Redesigning a minibinder for an actinomycete restriction endonuclease

A loop phenylalanine is the landmark of this site on an Actinomycetes restriction endonuclease. Its ring adjoins a largely hydrophobic helical surface, and its loop offers backbone groups for hydrogen bonding. The 91-residue starting binder meets the site mainly through helices 1 and 4.

Target sequence: MSREDFVREVEAAIGELKASYRGNASESDLYEATLFVLCVDAAKRAGGRVLLTHDGRNAIQQLSFRRSPGNLWLGEFTYALVNFPSTSKQLEVHLGAYVASGSSKVAHECDVAILDHEEAERSRQGQVHPRARGLIAVIEAKLYATSPSLGVGRGFLGLAQELGPKRCSLVFPSGGSDNILALIAKRDSQAYDRLLPGRDSIGTMREHLVKAISNWKHVR

Starting binder: DDDLFKLRLYILAQIYIQFILDKKSTKKKLYKMLNDVIKNGFDKESVGKFLKTMYNESPSKQQKKLVKILIFFAAIFSGNDEAIDKFFESL

Modelled complex:
């Protein structure tokens, strides 16, 4: 089997998946998991040392991830704590977190969020949602069998306005909504179609995340 | 990058066990086997046994495809495409 044939098989398998907001939509959870891994990879490439943890101190053997967004101060859910020895800064990668807008104070569901550790600690200690000012990056994932509608792009721009456009990326495994890509390219946010392992967009997005993390870790 | 492969496999395998598989006895078996993989330092034999069991214990054709996709995701970020091809040929 050639590498190109295997990539097509992977795309066909993902194309058979149906995006769903039902709590047991297992295929969307796997796609979001690959995005979580991409964020952890980017943090590692930016010079981070990774600890998979519930409590910020101890490594865990059995990971436990949220299926739906939750409160950072509740439950024993796994996140990646990433330490940057060169700057003494830390960040956290979360699967399924709420983040509060600085302007509206509305808490928004984030599929994958990269947070400044001090903001995440403030959230846990104060039992409040982390604020958008502590976001390094947010990935909104849409698993569709076909190209997403333009309305998906408009909804994403609303989210991006609330959380900080430069921090937000819209991603999906399907190809070909040039209109969504064009809509988002005229703003500060990012969009990636055909975001699948083995595609050029993976490398492009990883480099964007590495740059965002590197910029954040060198501030102060 | 061998350390990145281990980290990705560790994360993705556990998400698969938690979210895709339903049977408690299968989950318990796979978590125990994953602990053995960790203890053995991700040697080829322990990893191979774990992945083969995860594939065989996935009850549907769709879930078996997801196992192949998971292995591909873990391996592609290591940059070792030959190892990916050889592993899938062995299934």
């Amino acid at each position: 089997m050639s590498r190109e044939d295997f990539v097509r098989e992977v795309e066909a398998a993902i194309g058979e998946l149906k995006a769903s907001y039902r709590g047991n939509a297992s295929e969307s959870d796997l796609y979001e998991a690959t995005l979580f891994v991409l964020c952890v990879d980017a943090a590692k490439r930016a010079g981070g040392r990774v600890l998979l943890t519930h409590d910020g101190r101890n490594a865990i053997q059995q990971l436990s991830f949220r299926r739906s967004p939750g409160n950072l101060w509740l439950g024993e859910f796994t996140y990646a704590l990433v330490n940057f020895p060169s700057t003494s800064k830390q960040l956290e990668v979360h699967l399924g977190a709420y983040v509060a807008s600085g302007s509206s104070k509305v808490a928004h569901e984030c599929d994958v969020a990269i947070l400044d550790h001090e903001e995440a600690e403030r959230s846990r200690q104060g039992q409040v949602h982390p604020r958008a000012r502590g976001l390094i990056a947010v990935i909104e994932a849409k698993l569709y069998a076909t190209s997403p509608s333009l309305g998906v792009g408009r909804g994403f721009l609303g989210l991006a306005q609330e959380l900080g456009p430069k921090r937000c990326s819209l991603v999906f495994p399907s190809g070909g909504s040039d209109n969504i890509l064009a809509l988002i390219a005229k703003r500060d946010s990012q969009a990636y179609d055909r975001l699948l392992p083995g595609r050029d967009s993976i490398g492009t997005m990883r480099e964007h995340l590495v740059k965002a993390i590197s910029n954040w870790k060198h501030v102060r | 990058d061998d350390d990145l492969f281990k980290l990705r496999l560790y994360i993705l395998a556990q998400i698969y066990i938690q979210f895709i598989l339903d049977k408690k006895s299968t989950k318990k078996k796979l978590y125990k086997m994953l602990n053995d993989v960790i203890k053995n330092g991700f040697d080829k034999e322990s990893v191979g046994k774990f992945l083969k069991t995860m594939y065989n214990e996935s009850p549907s054709k769709q879930q078996k495809k997801l196992v192949k996709i998971l292995i591909f995701f873990a391996a592609i970020f290591s940059g070792n495409d030959e190892a990916i091809d050889k592993f899938f040929e062995s299934l």

All structures and binding effects here are computed, and none has been tested experimentally. Each variant makes replacements in the parent sequence, the best binder so far.

1. R8T+L66S is predicted to strengthen binding greatly. On helix 1, threonine gives up a salt bridge to target D41 and most contact with V37, but removes a positive charge near target R45. On helix 4, serine trades packing against target L17 and L30 for a hydrogen bond to S26. Either charge relief or the new bond could contribute, and both replacements are carried forward.

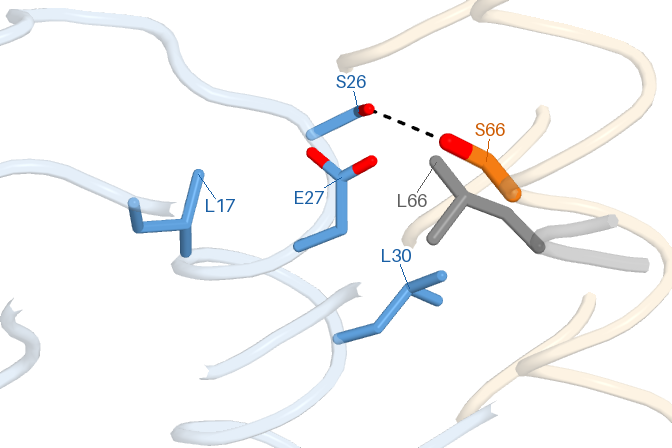
L66S is shown with target L17, S26, E27 and L30, with the old side chain gray, the new one orange and target residues blue. Here and below, any dashes link polar atoms that lie close in one sampled model; a bond that most other predictions lack is treated as absent in the text.

2. L70N is expected to hurt badly and is dropped. This helix 4 leucine rests against target L30, which asparagine only grazes. A polar amide probably suits these nonpolar surroundings poorly, and it may also destabilize the helix.

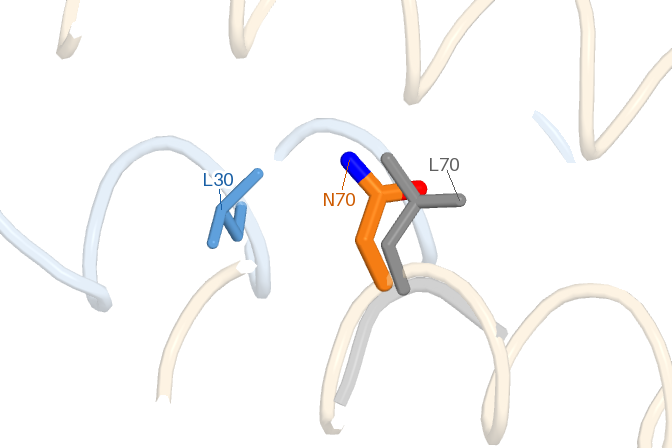
L70N is shown beside target L30.

3. Y10H is predicted to be helpful and enters the parent sequence. On helix 1, histidine keeps the hydrogen bond to the target Q61 backbone and the packing against L63, while losing target L52 and I60. Elsewhere, binder D3 gains a salt bridge to target K44. The smaller ring may fit more comfortably along the target loop.

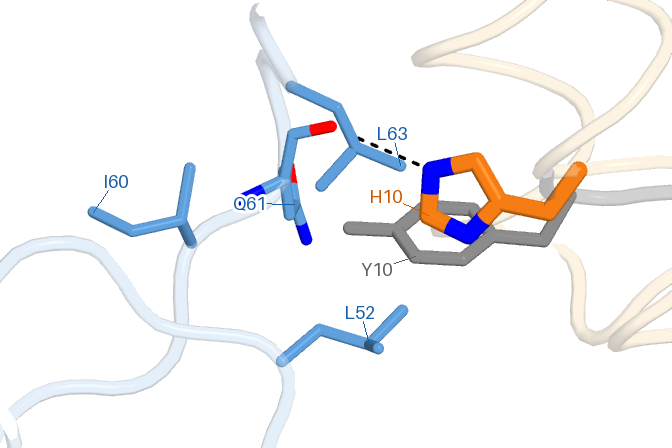
Y10H appears with target L52, I60, Q61 and L63.

4. F19A+F73Y is much less likely to bind, by the model, and is discarded. On helix 1, alanine loses target F65 and R66, though a backbone hydrogen bond to target S26 appears. On helix 4, tyrosine retains target T34, L196 and P197. The cost could come from removing one aromatic ring or from burying a hydroxyl on the other.

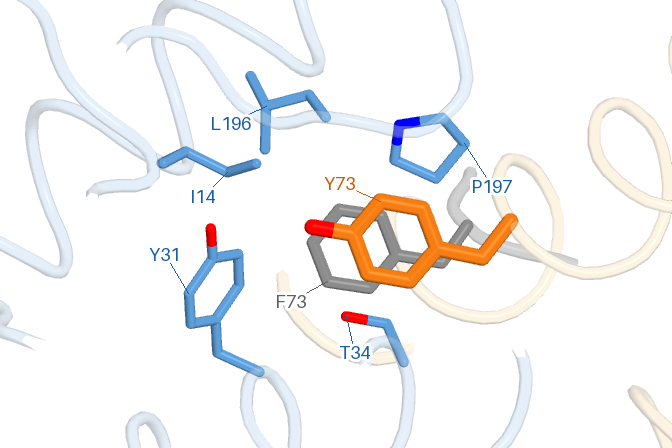
F73Y is drawn among target I14, T34, L196 and P197.

5. I11V+Q14N+I76L is expected to be a stronger binder and becomes the parent sequence. On helix 1, valine keeps target F36, V37 and F65 but releases L52, while asparagine keeps the hydrogen bond to the target L63 backbone but leaves F65. On helix 4, leucine adds target F6 and V7 to the existing P197 contact. Broader hydrophobic coverage may explain the gain, although no single replacement can be credited.

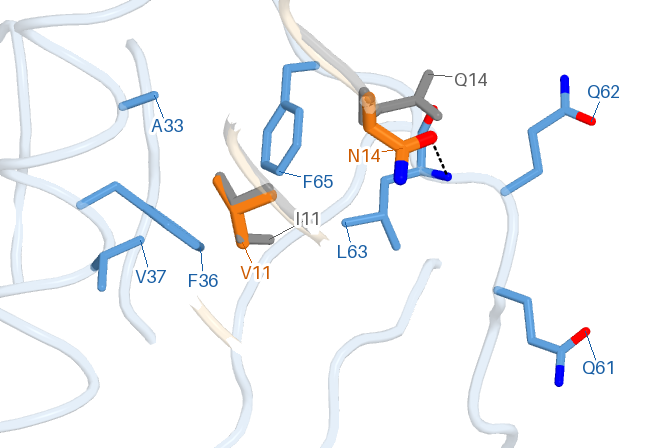
I11V+Q14N is shown with target F36, V37, L63 and F65.

6. I69L+I84L is predicted to be harmless but offers no gain, so the parent sequence stays. Position 69 on helix 4 keeps target I14 while losing A13 and L17, and position 84 on helix 5 loses target F6. Those particular contacts appear dispensable.

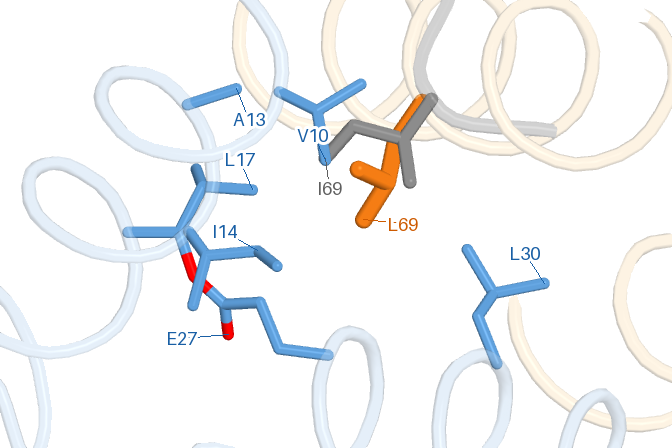
I69L appears with target A13, I14 and L17.

7. I15V leaves predicted binding about the same and is not kept. The shorter helix 1 side chain loses target L30 but still meets D29, A33 and F65. Valine, also branched and nonpolar, seems to fill enough of this space.

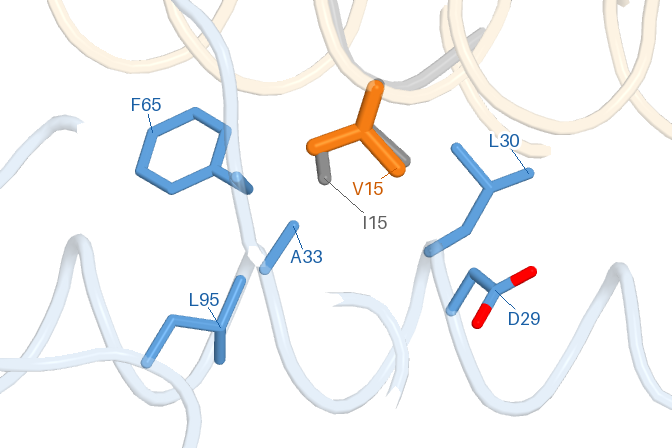
I15V is drawn with target D29, L30, A33 and F65.

8. I20V+K39F is expected neither to help nor to hurt and is set aside. Valine on helix 1 keeps target S26 but loses L30, while phenylalanine on helix 2 settles against target Q61, which lysine only brushed. Salt bridges to target K44 and R45 disappear and hydrogen bonds to target S26 and E27 form, so gains and losses may cancel.

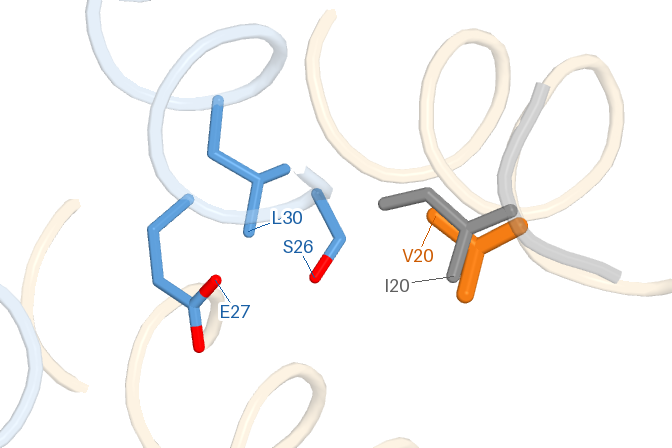
I20V is shown near target S26, E27 and L30.

9. D3E+I15V+K39F is about as likely to bind as the parent sequence, by the model, and is not adopted. Glutamate on helix 1 preserves the salt bridge to target K44, valine again loses target L30, and phenylalanine again meets target Q61. Extra packing on that polar loop residue seems to offer little.

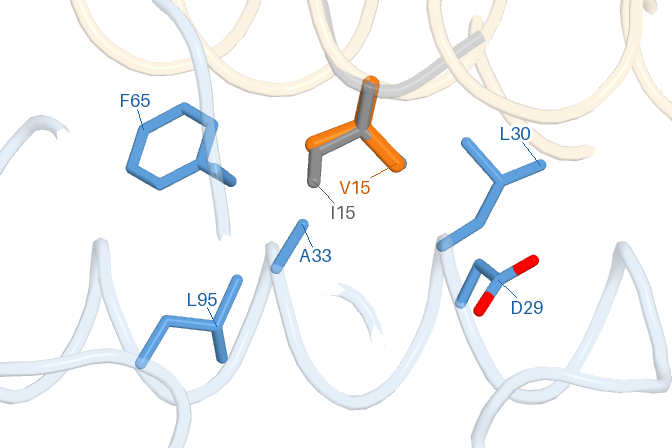
I15V appears among target D29, L30, A33, F65 and L95.

10. K39F+F88Y+L91I makes no appreciable difference to predicted binding, and the parent sequence stands. Besides the phenylalanine contact with target Q61, tyrosine on helix 5 exchanges a faint touch on target F6 for packing against M1. The binder's last residue has no lasting target contact as leucine or isoleucine. These positions look peripheral.

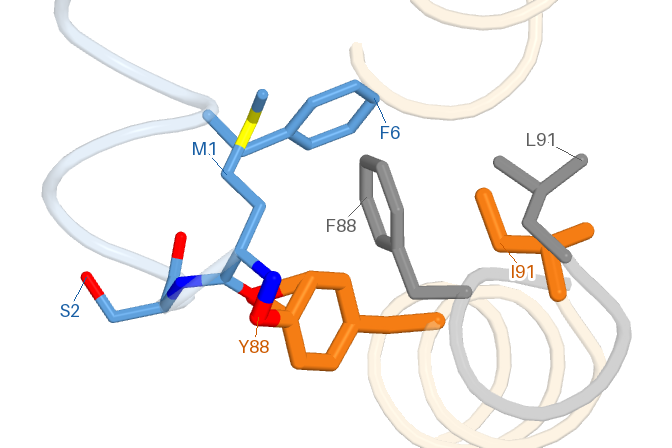
F88Y+L91I is shown with target M1, S2 and F6.

11. D3E alone is predicted to be neutral and is not retained. This time glutamate hardly reaches target K44, with which aspartate forms a salt bridge. Since the outcome is similar with or without the bridge, it probably contributes little, as is common for ion pairs exposed to water.

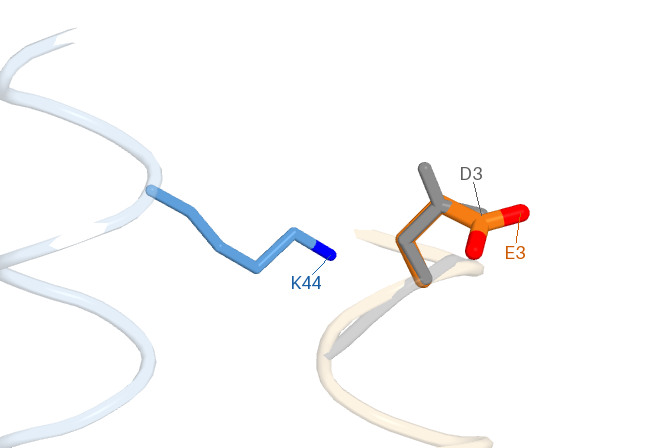
D3E is drawn beside target K44.

12. L12V+I20K+I84V is predicted to weaken binding and is dropped. On helix 1, V12 keeps target A33 but loses T34, while K20 gives up target L30 for a salt bridge to D29 and a hydrogen bond to the S26 backbone. Binder V84 still meets target F6, but binder I69 loses target I14 and L17. The new polar contacts may not repay the combined loss of packing.

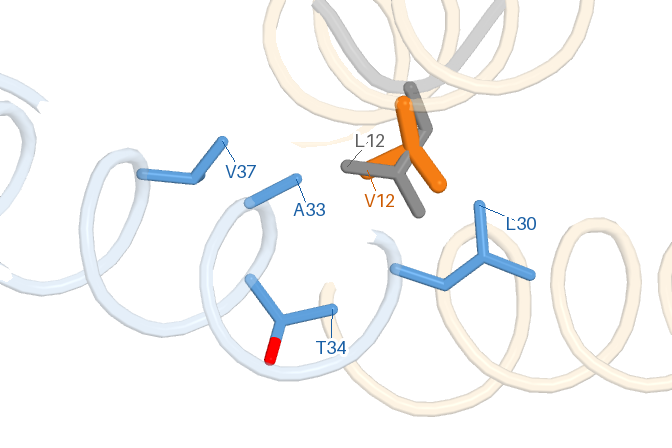
L12V appears with target L30, A33, T34 and V37.

13. F88Y alone is expected to bind much like the parent sequence, which stays. Tyrosine lies against target S2 and R3, whereas phenylalanine only skims target F6. Contact with the possibly flexible start of the target chain appears to add little.

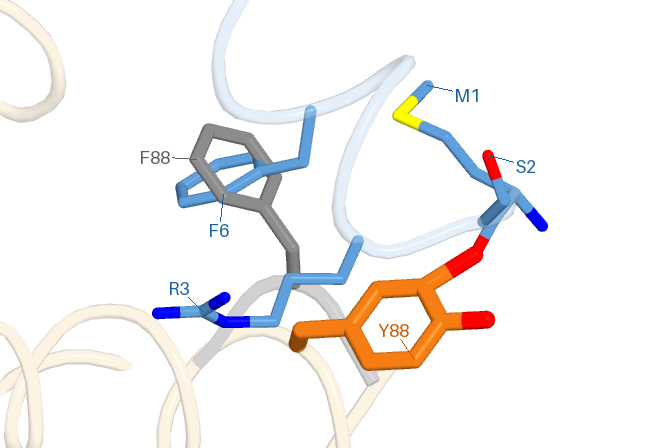
F88Y is shown near target M1, S2, R3 and F6.

14. I15V+F73L is predicted to be harmless, without improving on the parent sequence or replacing it. Valine loses target L30 as before. Binder F73 touches target V10, I14, T34, L196 and P197, of which leucine keeps only P197. The contacts do not readily explain why so large a loss is tolerated.

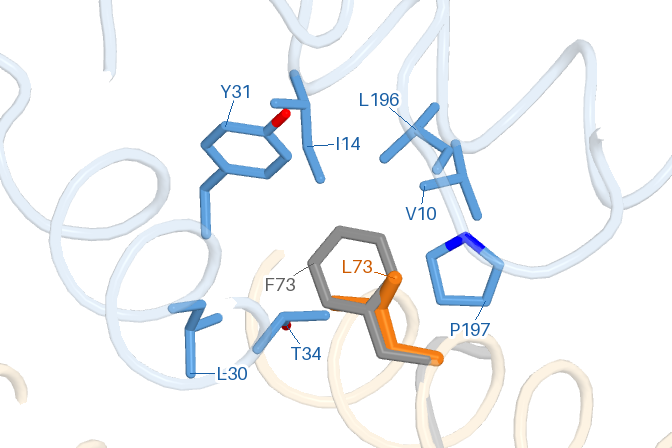
F73L is drawn among target V10, I14, T34, L196 and P197.

15. V11I+K39M+L70A is expected to be a weaker binder and is discarded. Isoleucine meets the same target residues as valine, and methionine, like lysine, scarcely reaches target Q61. Alanine contacts target L30, although binder L70 no longer has a stable target contact in the parent sequence. Binder I69, however, loses target I14 and L17. Leucine may support the placement of helix 4, which would fit L70N too, but its effect is not isolated here.

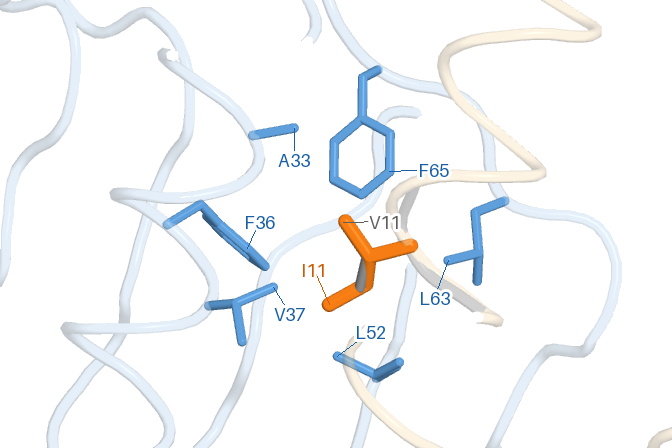
V11I appears with target F36, V37 and F65.

16. Q18G+Y31N+L76E leaves modeled binding essentially unchanged and is not carried forward. Glycine on helix 1 loses target S64 and F65, including a backbone hydrogen bond, while asparagine on helix 2 keeps target Q62. Glutamate retains target P197 but loses F6 and V7. New helix 4 contacts with target E9, E27 and L30 may compensate. The result cautions against crediting binder L76 alone for variant 5.

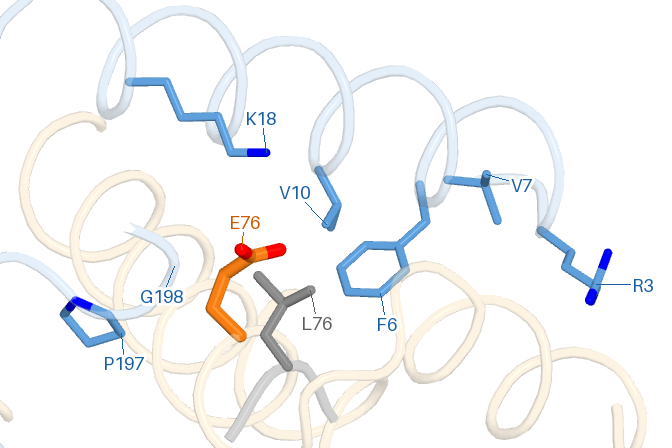
L76E is shown with target R3, F6, V7 and P197.

17. I15T+F72A+F77Y is no more or less likely to bind, by the model, so the parent sequence remains. Threonine loses target L30 and F65, and alanine on helix 4 loses target F6 and most contact with V10. Nearby, tyrosine gives up target L38 but forms a hydrogen bond to the T34 backbone, which might offset some of the lost packing.

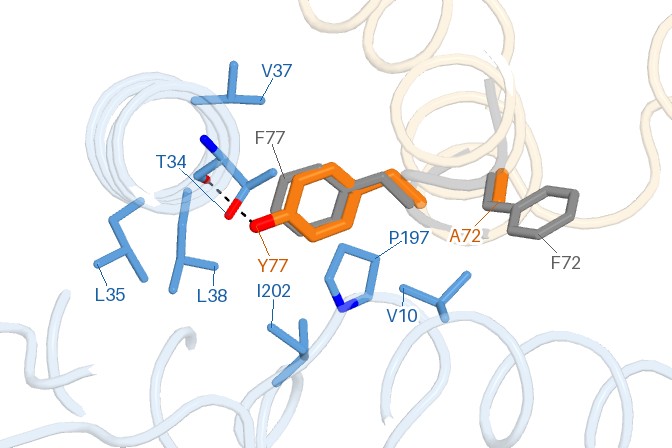
F72A+F77Y is drawn with target V10, T34, V37, L38, P197 and I202.

18. Q18Y+F73L+I84M is predicted to be very harmful and is dropped. Tyrosine loses target S64 and the hydrogen bond to the F65 backbone. Leucine reduces a broad hydrophobic contact to target L30 and P197, while methionine keeps target F6 and adds R3. Because Q18G and F73L are each tolerated in other variants, a poorly fitting tyrosine is a plausible cause, though methionine or the combination could be responsible.

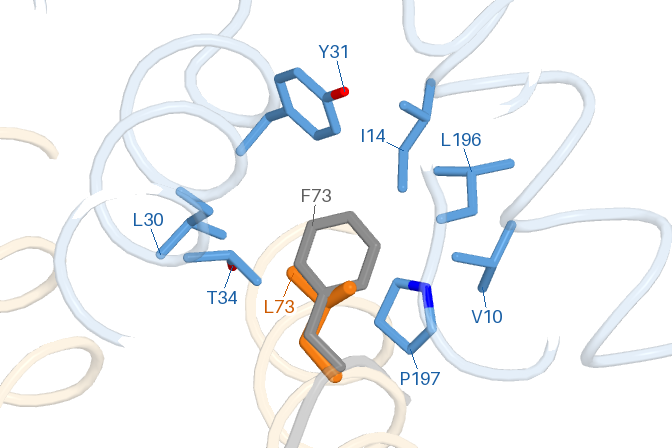
F73L appears with target V10, I14, L30, T34 and P197.

The best design is variant 5, which carries R8T+Y10H+I11V+Q14N+L66S+I76L. It has a confidently modeled interface and is expected to be a much stronger binder than the starting design.

Final binder: DDDLFKLTLHVLANIYIQFILDKKSTKKKLYKMLNDVIKNGFDKESVGKFLKTMYNESPSKQQKKSVKILIFFAALFSGNDEAIDKFFESL

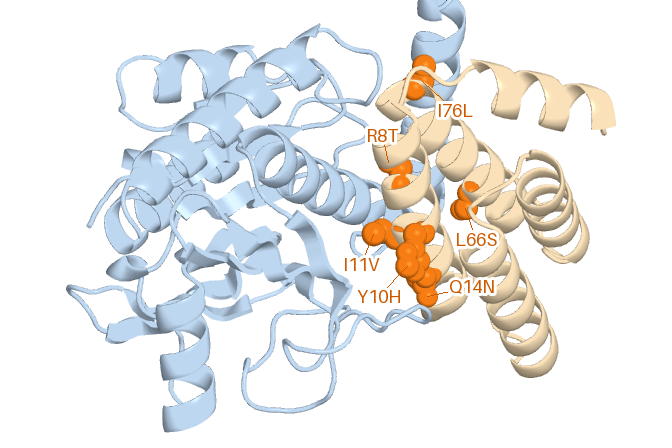
The final complex shows the target in pale blue, the binder in pale orange and the side chains that differ from the start as orange spheres.

For this target, the predictions favor a hydrophobic binding face with a polar edge along the target's Q61 to F65 loop. Binder H10, N14 and Q18 form hydrogen bonds to that loop's backbone, with histidine preferred over tyrosine at position 10. Aliphatic binder residues 11, 12 and 15 cover target A33, F36 and V37, while binder F19 lays an aromatic ring against target F65 to R67. On helix 4, nonpolar I69, F72, F73, L76 and F77 cover the target's helices and P197, though several tolerate replacement. Small polar residues at binder positions 8 and 66 are favored as a pair.

The clearest warning is against asparagine in place of binder L70. With less certainty, because they come from combined replacements, the predictions also discourage alanine at binder positions 19 and 70, tyrosine at 18 and 73, and trading packing at 12 and 20 for a salt bridge. Changes at peripheral binder positions 3, 39, 88 and 91 bring no predicted gain.